# Substitutions in a nanobody designed against PilT

The target was the twitching motility protein PilT from Bacillota, possibly a single domain of it.

Target sequence: MIGVIFGQKGTGKTKHILELANRAAAEARGSIVFIDDDNSYMFDLNSNIRFINAKEYHITSPRMLYGFLCGIAASDFDVEHIFIDGLMRFIRVELATLAELFEQLDAFTAQRGLDVTMSVSGSQADLPPFMKKYLLHLT

Starting nanobody, numbered sequentially along the chain: DVQLQESGGGLVQAGGSLRLSCAASGSVDDFHFMGWWRQAPGKEREFVARIYDNGKTRLADSVKGRFTISIDSAENTLALQMNRLKPEDTAVYYCFALDSRLYWGQGTQVTVSS

All structures and binding effects described here came from computation, and none from experiment.

## CDR2 and the target surface around Gly113

Arg58→Leu, in the binder's CDR2, made predicted binding much weaker. The arginine had formed a salt bridge with the target's Asp115 and lain against its Gly113 and Leu114, hydrogen bonding to their backbone. Leucine can supply neither charge nor side-chain hydrogen bonds, which probably explained the loss, although the mutant could not be placed reliably on the target.

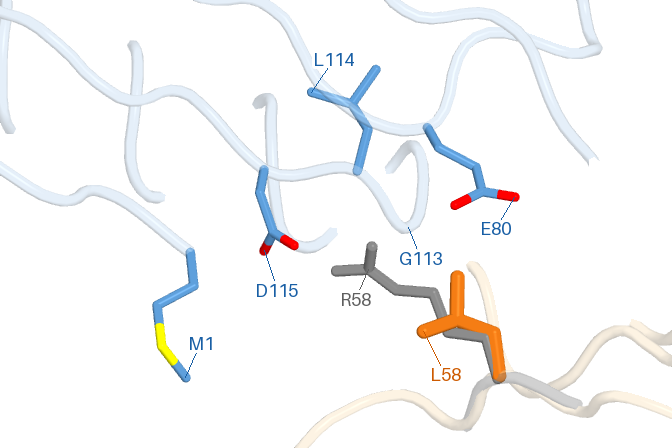
Arg58→Leu laid onto the parent's pose near target Gly113, Leu114 and Asp115, with the old side chain gray, the new one orange and target residues blue. Each close-up shows one of several predicted models, with close polar atoms joined by dashes; a bond that most other predictions lack is treated as absent in the text.

With Arg58→Lys, predicted binding was essentially unchanged, and the parent sequence was retained. Lysine gave up the contacts with the target's Gly113 and Leu114 but preserved the salt bridge to its Asp115. Set beside the leucine result, this suggested that positive charge was the main requirement here.

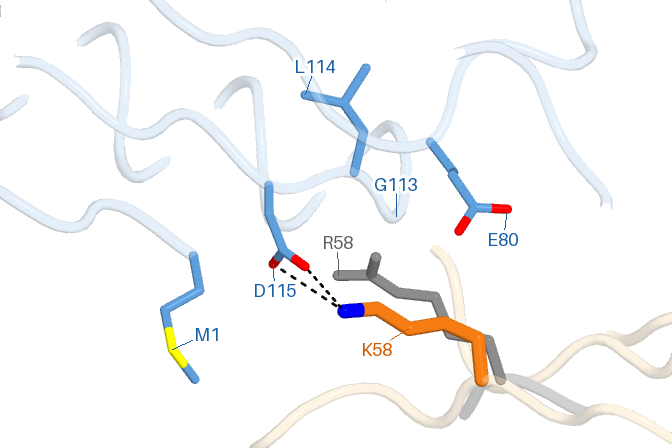
Arg58→Lys with target Gly113, Leu114 and Asp115.

The CDR2 double mutant Arg50→Leu and Tyr52→His greatly underperformed in silico. In the parent sequence, Arg50 donated a hydrogen bond to the backbone of the target's Gly113, while Tyr52 rested against target Arg29 and Gly30 and hydrogen bonded to Glu80. No dependable binding arrangement emerged. Removing a donor and shortening the aromatic side chain could each have hurt, and their effects could not be separated.

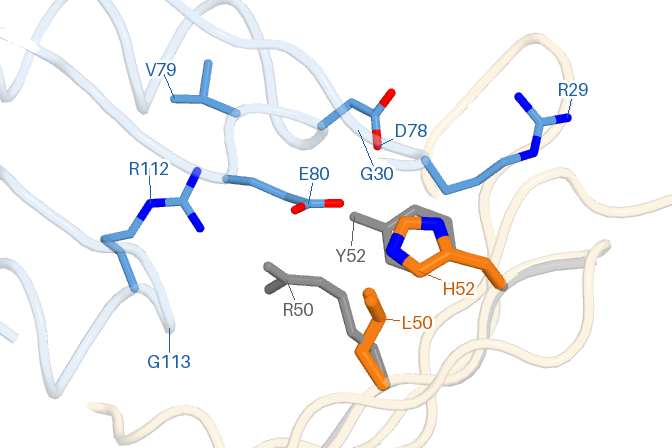
Arg50→Leu and Tyr52→His laid onto the parent's pose, with target residues including Arg29, Gly30, Glu80 and Gly113.

## CDR3 and CDR2 at the target's Phe77 and Arg29 loops

Leu102→Ile, in CDR3, gave stronger predicted binding and became the parent sequence. Both side chains touched the target's Phe77, so the contacts did not explain the gain. Isoleucine is similarly hydrophobic but branches nearer the backbone, which may have suited the ring or the shape of the binder's loop.

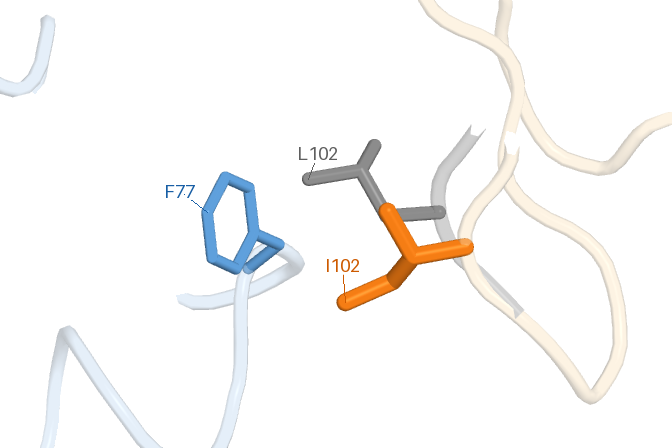
Leu102→Ile with target Phe77.

Predicted binding was far weaker after Tyr52→Gln in CDR2, and the mutant's position on the target was uncertain. Glutamine could in principle have replaced the tyrosine's hydrogen bond to target Glu80. It lacks the broad, rigid ring that had covered target Arg29 and Gly30, so hydrogen-bonding ability alone seemed insufficient.

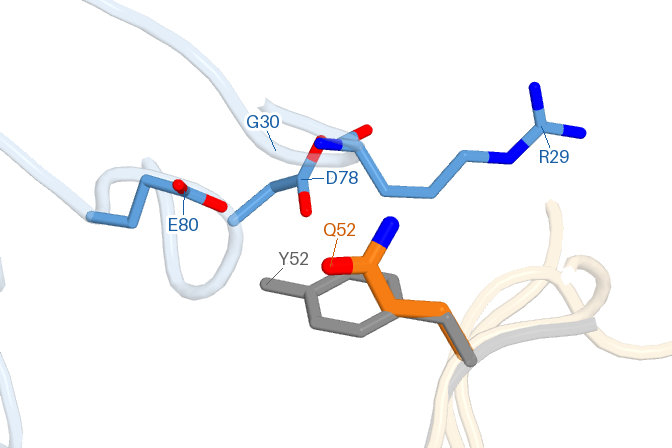
Tyr52→Gln laid onto the parent's pose beside target Arg29, Gly30, Asp78 and Glu80.

Combining Tyr52→Ile with Leu98→Gln in CDR3 also produced a mutant that underperformed by a wide margin in silico. It removed the binder's ring from target Arg29 and Gly30, along with its hydrogen bond to Glu80, and put a polar amide where leucine had touched target Asp78. With no trustworthy model of the complex, neither substitution could be singled out.

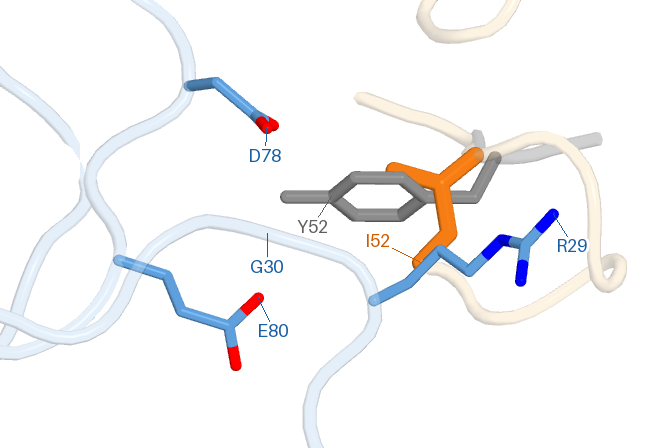
Tyr52→Ile laid onto the parent's pose beside target Arg29, Gly30, Asp78 and Glu80.

On its own, Leu98→Ile weakened predicted binding. The side chain's contact shifted from the target's Asp78 to its Phe77, and the binder's Tyr52 lost touch with target Gly30. The same exchange had helped at position 102, but here reaching Phe77 apparently did not make up for what was lost.

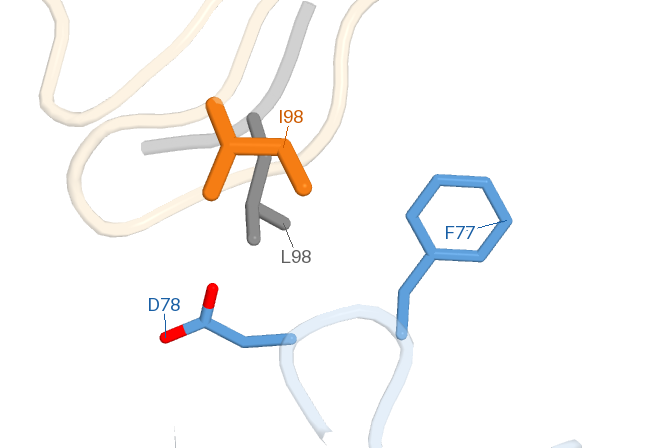
Leu98→Ile with target Phe77 and Asp78.

Phe96→Val together with Leu98→Tyr, both in CDR3, outperformed the parent sequence in silico and replaced it. The binder's Phe96 had only grazed target Phe77, whereas the smaller valine sat against it. Tyr98 spanned target Phe77 and Asp78, where leucine had reached only Asp78. A hydrogen bond from the binder's Arg45 backbone to target Gln111 was lost. Trading bulk between these positions may have improved the fit around Phe77, but neither substitution was tested alone.

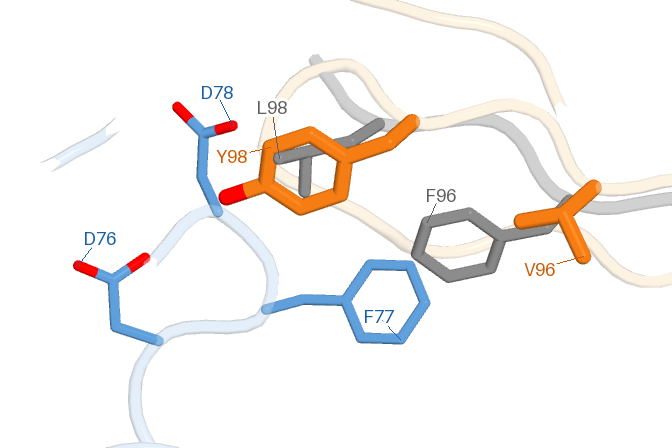
Phe96→Val and Leu98→Tyr with target Asp76, Phe77 and Asp78.

## CDR2 and CDR1 near the target's Arg29, Asp78 and Glu80

Arg50→Ser, in CDR2, led to weaker predicted binding. Serine, probably too short to reach, made no lasting contact in place of the hydrogen bond to the target's Gly113 backbone. The binder's Trp37 and Phe47 gained hydrogen bonds to the backbone of target Gln111 and Ala110, respectively, and its Arg58 met target Glu80. However, the binder's His32, Phe33 and Phe47 lost contacts with target Arg29, Asp78 and Arg112, in that order, suggesting that the long arginine helped seat the wider interface.

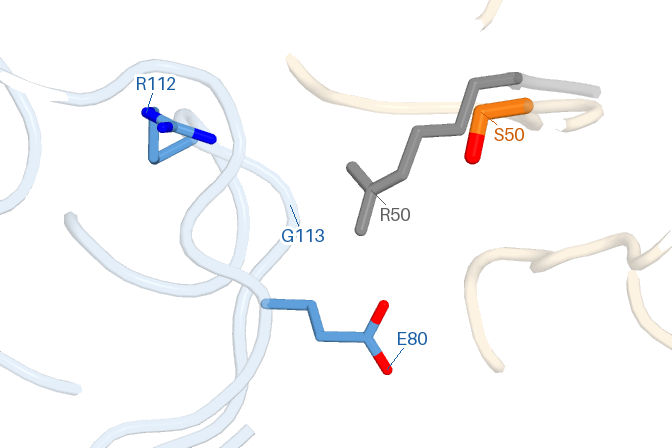
Arg50→Ser with target Glu80, Arg112 and Gly113.

The Tyr52→Glu mutant underperformed severely in silico and yielded no reliable binding geometry. An acid might seem a natural partner for the target's Arg29, against which the tyrosine had lain. But target Asp78 and Glu80 were also close, so charge repulsion may have compounded the loss of the ring.

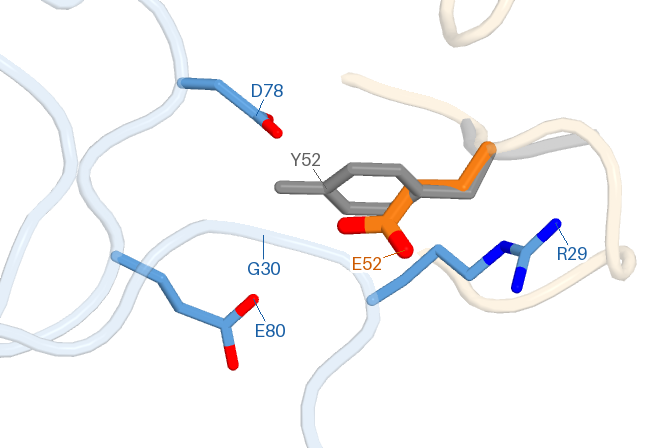
Tyr52→Glu laid onto the parent's pose beside target Arg29, Gly30, Asp78 and Glu80.

Tyr52→Asp likewise left predicted binding much weaker, with the placement of the binder unresolved. Aspartate brings the same negative charge on a shorter side chain and offers even less surface to cover target Arg29 and Gly30. The similar result for both acids argued against a simple problem of chain length.

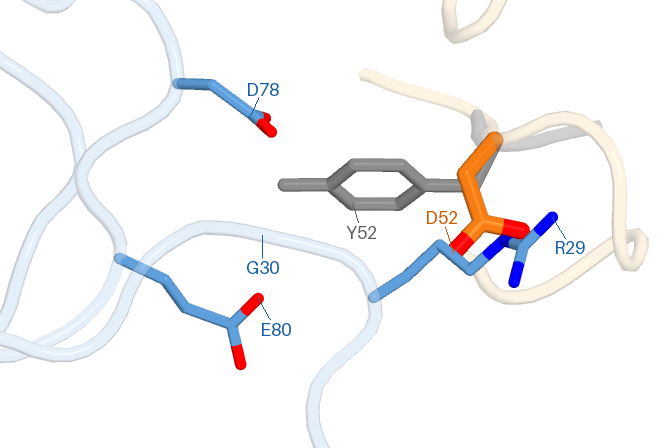
Tyr52→Asp laid onto the parent's pose beside target Arg29, Gly30, Asp78 and Glu80.

For Tyr52→Arg, predicted binding was weaker, though less drastically so. Arginine stayed against the target's Arg29 and formed salt bridges with its Asp78 and Glu80, while the binder's Trp37 gained a hydrogen bond to the target's Gln111 backbone. Contact with target Gly30 disappeared, however, and the binder's His32 lost its hold on target Arg29 and Asp78. The flat, positive guanidinium group seemed a partial stand-in for the ring, at a cost to a neighbor.

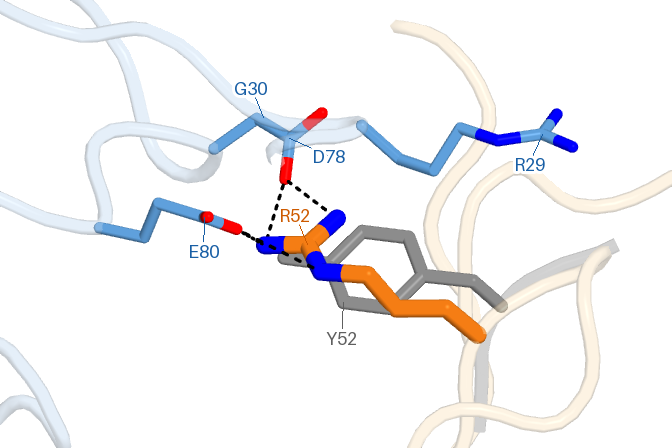
Tyr52→Arg with target Arg29, Gly30, Asp78 and Glu80.

Pairing His32→Tyr in CDR1 with Tyr52→Arg made predicted binding far weaker than that of the parent sequence, and no convincing complex was obtained. His32 had touched the target's Arg29 and hydrogen bonded to that residue's backbone and to Asp78, while Tyr52 had covered target Arg29 and Gly30. Because Tyr52→Arg alone had cost less, the bulkier Tyr32 probably added to the damage, at least beside Arg52.

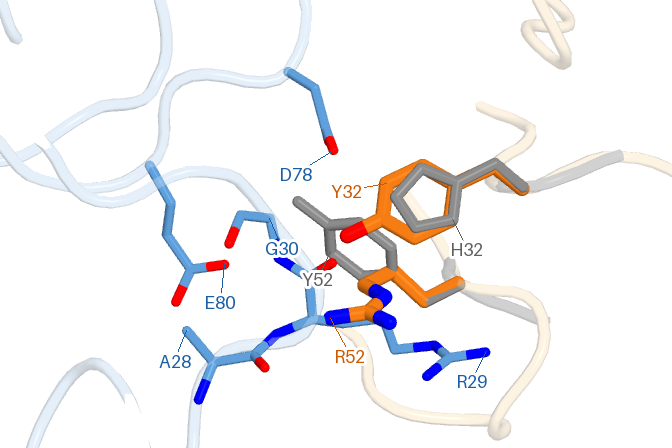
His32→Tyr and Tyr52→Arg laid onto the parent's pose, with target residues including Arg29, Asp78 and Glu80.

## CDR1 and CDR3 at the target's Phe77 and Asp78

Phe33→Met, in CDR1, outperformed in silico and was carried forward as the parent sequence. Phenylalanine had contacted the target's Phe77 and Asp78, whereas methionine touched only Phe77. Elsewhere, the binder's Glu44 and the backbone of its Arg45 gained hydrogen bonds to target Gln111, and its Arg50 took over from Lys56 in the salt bridge with target Glu80. The flexible hydrophobic side chain may have let the whole binding face settle more favorably.

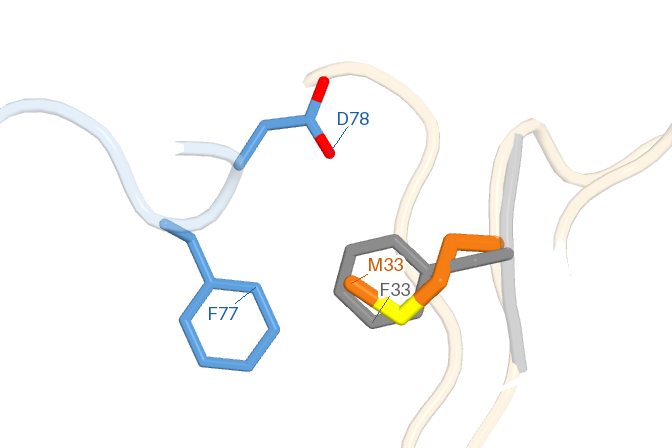
Phe33→Met with target Phe77 and Asp78.

Predicted binding became weaker with Tyr98→Lys in CDR3. Lysine still touched the target's Phe77 and Asp78 and added a salt bridge to the latter. The binder's Arg58 gained a hydrogen bond to the target's Leu114 backbone, but its Tyr52 lost one to Asp78. A slender, charged chain was probably a poorer neighbor for Phe77 than an aromatic ring, and the new ion pair did not compensate.

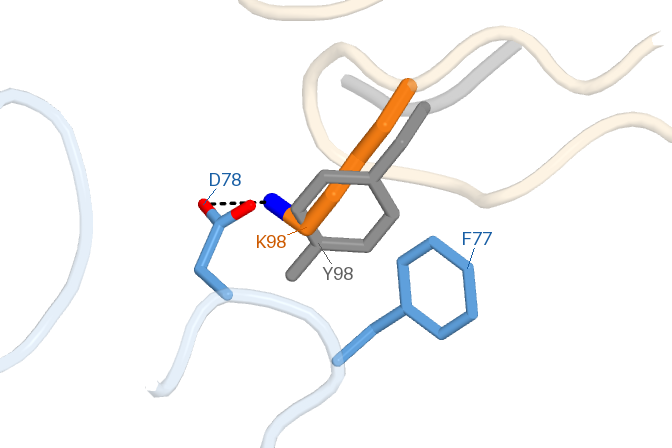
Tyr98→Lys with target Phe77 and Asp78.

## CDR2 and CDR3 at the target's Arg29 and Phe77

The mutant carrying Asp53→Asn in CDR2 and Tyr98→Pro in CDR3 underperformed in silico. Neutral asparagine reduced the salt bridge with target Arg29 to a hydrogen bond, and proline kept contact with target Phe77 but not Asp78. At target Glu80, the binder's Arg50 lost its salt bridge and its Tyr52 exchanged close packing for a hydrogen bond. The missing charge, the missing ring or both could have been responsible.

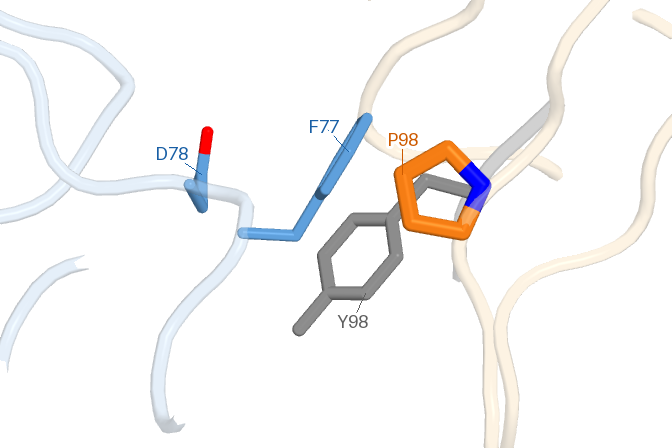
Tyr98→Pro with target Phe77 and Asp78.

Asp53→Glu combined with Ile102→Leu gave weaker predicted binding. Glutamate maintained the salt bridge to target Arg29, leucine still met target Phe77, and the binder's Tyr52 gained a hydrogen bond to target Glu80. Farther away, the binder's Trp37 left target Arg112, and its Glu44 and Arg45 lost their hydrogen bonds to target Gln111. Restoring Leu102 undid an earlier gain and might have accounted for the decline, so the effect of glutamate remained open.

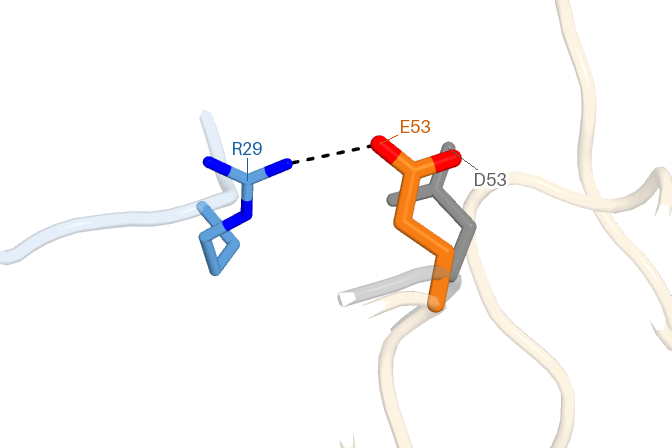
Asp53→Glu with target Arg29.

The single CDR2 substitution Asp53→Ala underperformed the parent sequence in silico. Alanine could not form the salt bridge with target Arg29 and had no persistent contact of its own. The binder's His32 also stopped resting against Arg29, and its Arg50 and Tyr52 lost contacts with target Glu80. The acid therefore appeared to support the surrounding polar network as well as its own ion pair.

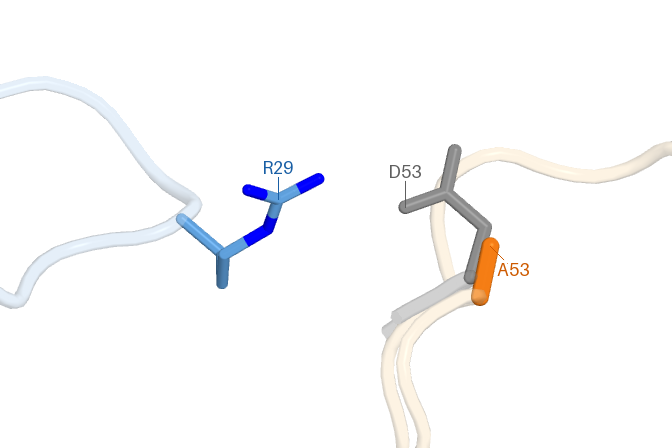
Asp53→Ala with target Arg29.

## The interface as a whole

The best design carried Phe33→Met, Phe96→Val, Leu98→Tyr and Leu102→Ile. Its predicted binding was much stronger than that of the starting nanobody, although confidence in the modelled interface was only moderate.

Final sequence: DVQLQESGGGLVQAGGSLRLSCAASGSVDDFHMMGWWRQAPGKEREFVARIYDNGKTRLADSVKGRFTISIDSAENTLALQMNRLKPEDTAVYYCVAYDSRIYWGQGTQVTVSS

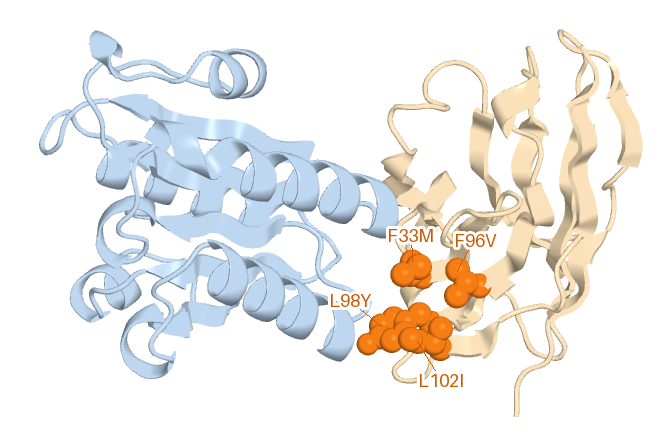
The whole final complex, with the target pale blue, the binder pale orange and the side chains that differ from the start as orange spheres.

The predictions favored a well-fitted hydrophobic cradle for the target's Phe77, where every retained substitution lay. The binder's Met33, Val96, Tyr98 and Ile102 formed it with framework residues Trp37 and Trp104. Shape seemed to matter more than bulk: methionine was preferred to phenylalanine at 33, isoleucine to leucine at 102, and tyrosine to lysine at 98. Val96 was supported only in combination with Tyr98.

In CDR2, the predictions favored keeping Tyr52 against the target's Arg29 and Gly30, with an acid at binder position 53 to pair with Arg29 and His32 alongside in CDR1. They also favored the long, positive Arg50 reaching target Glu80 and the Gly113 backbone, and arginine or lysine at binder position 58 facing target Asp115. The binder's Glu44 to Phe47 met the target's helix end around Gln111, including a backbone-to-backbone hydrogen bond from Phe47, but these positions were never varied.

The changes to avoid, by these predictions, were replacing the binder's Tyr52, especially with glutamine or an acid, and removing the charge at binder positions 50, 53 or 58. Adding salt bridges at the expense of the tyrosines at 52 or 98 also left predicted binding weaker.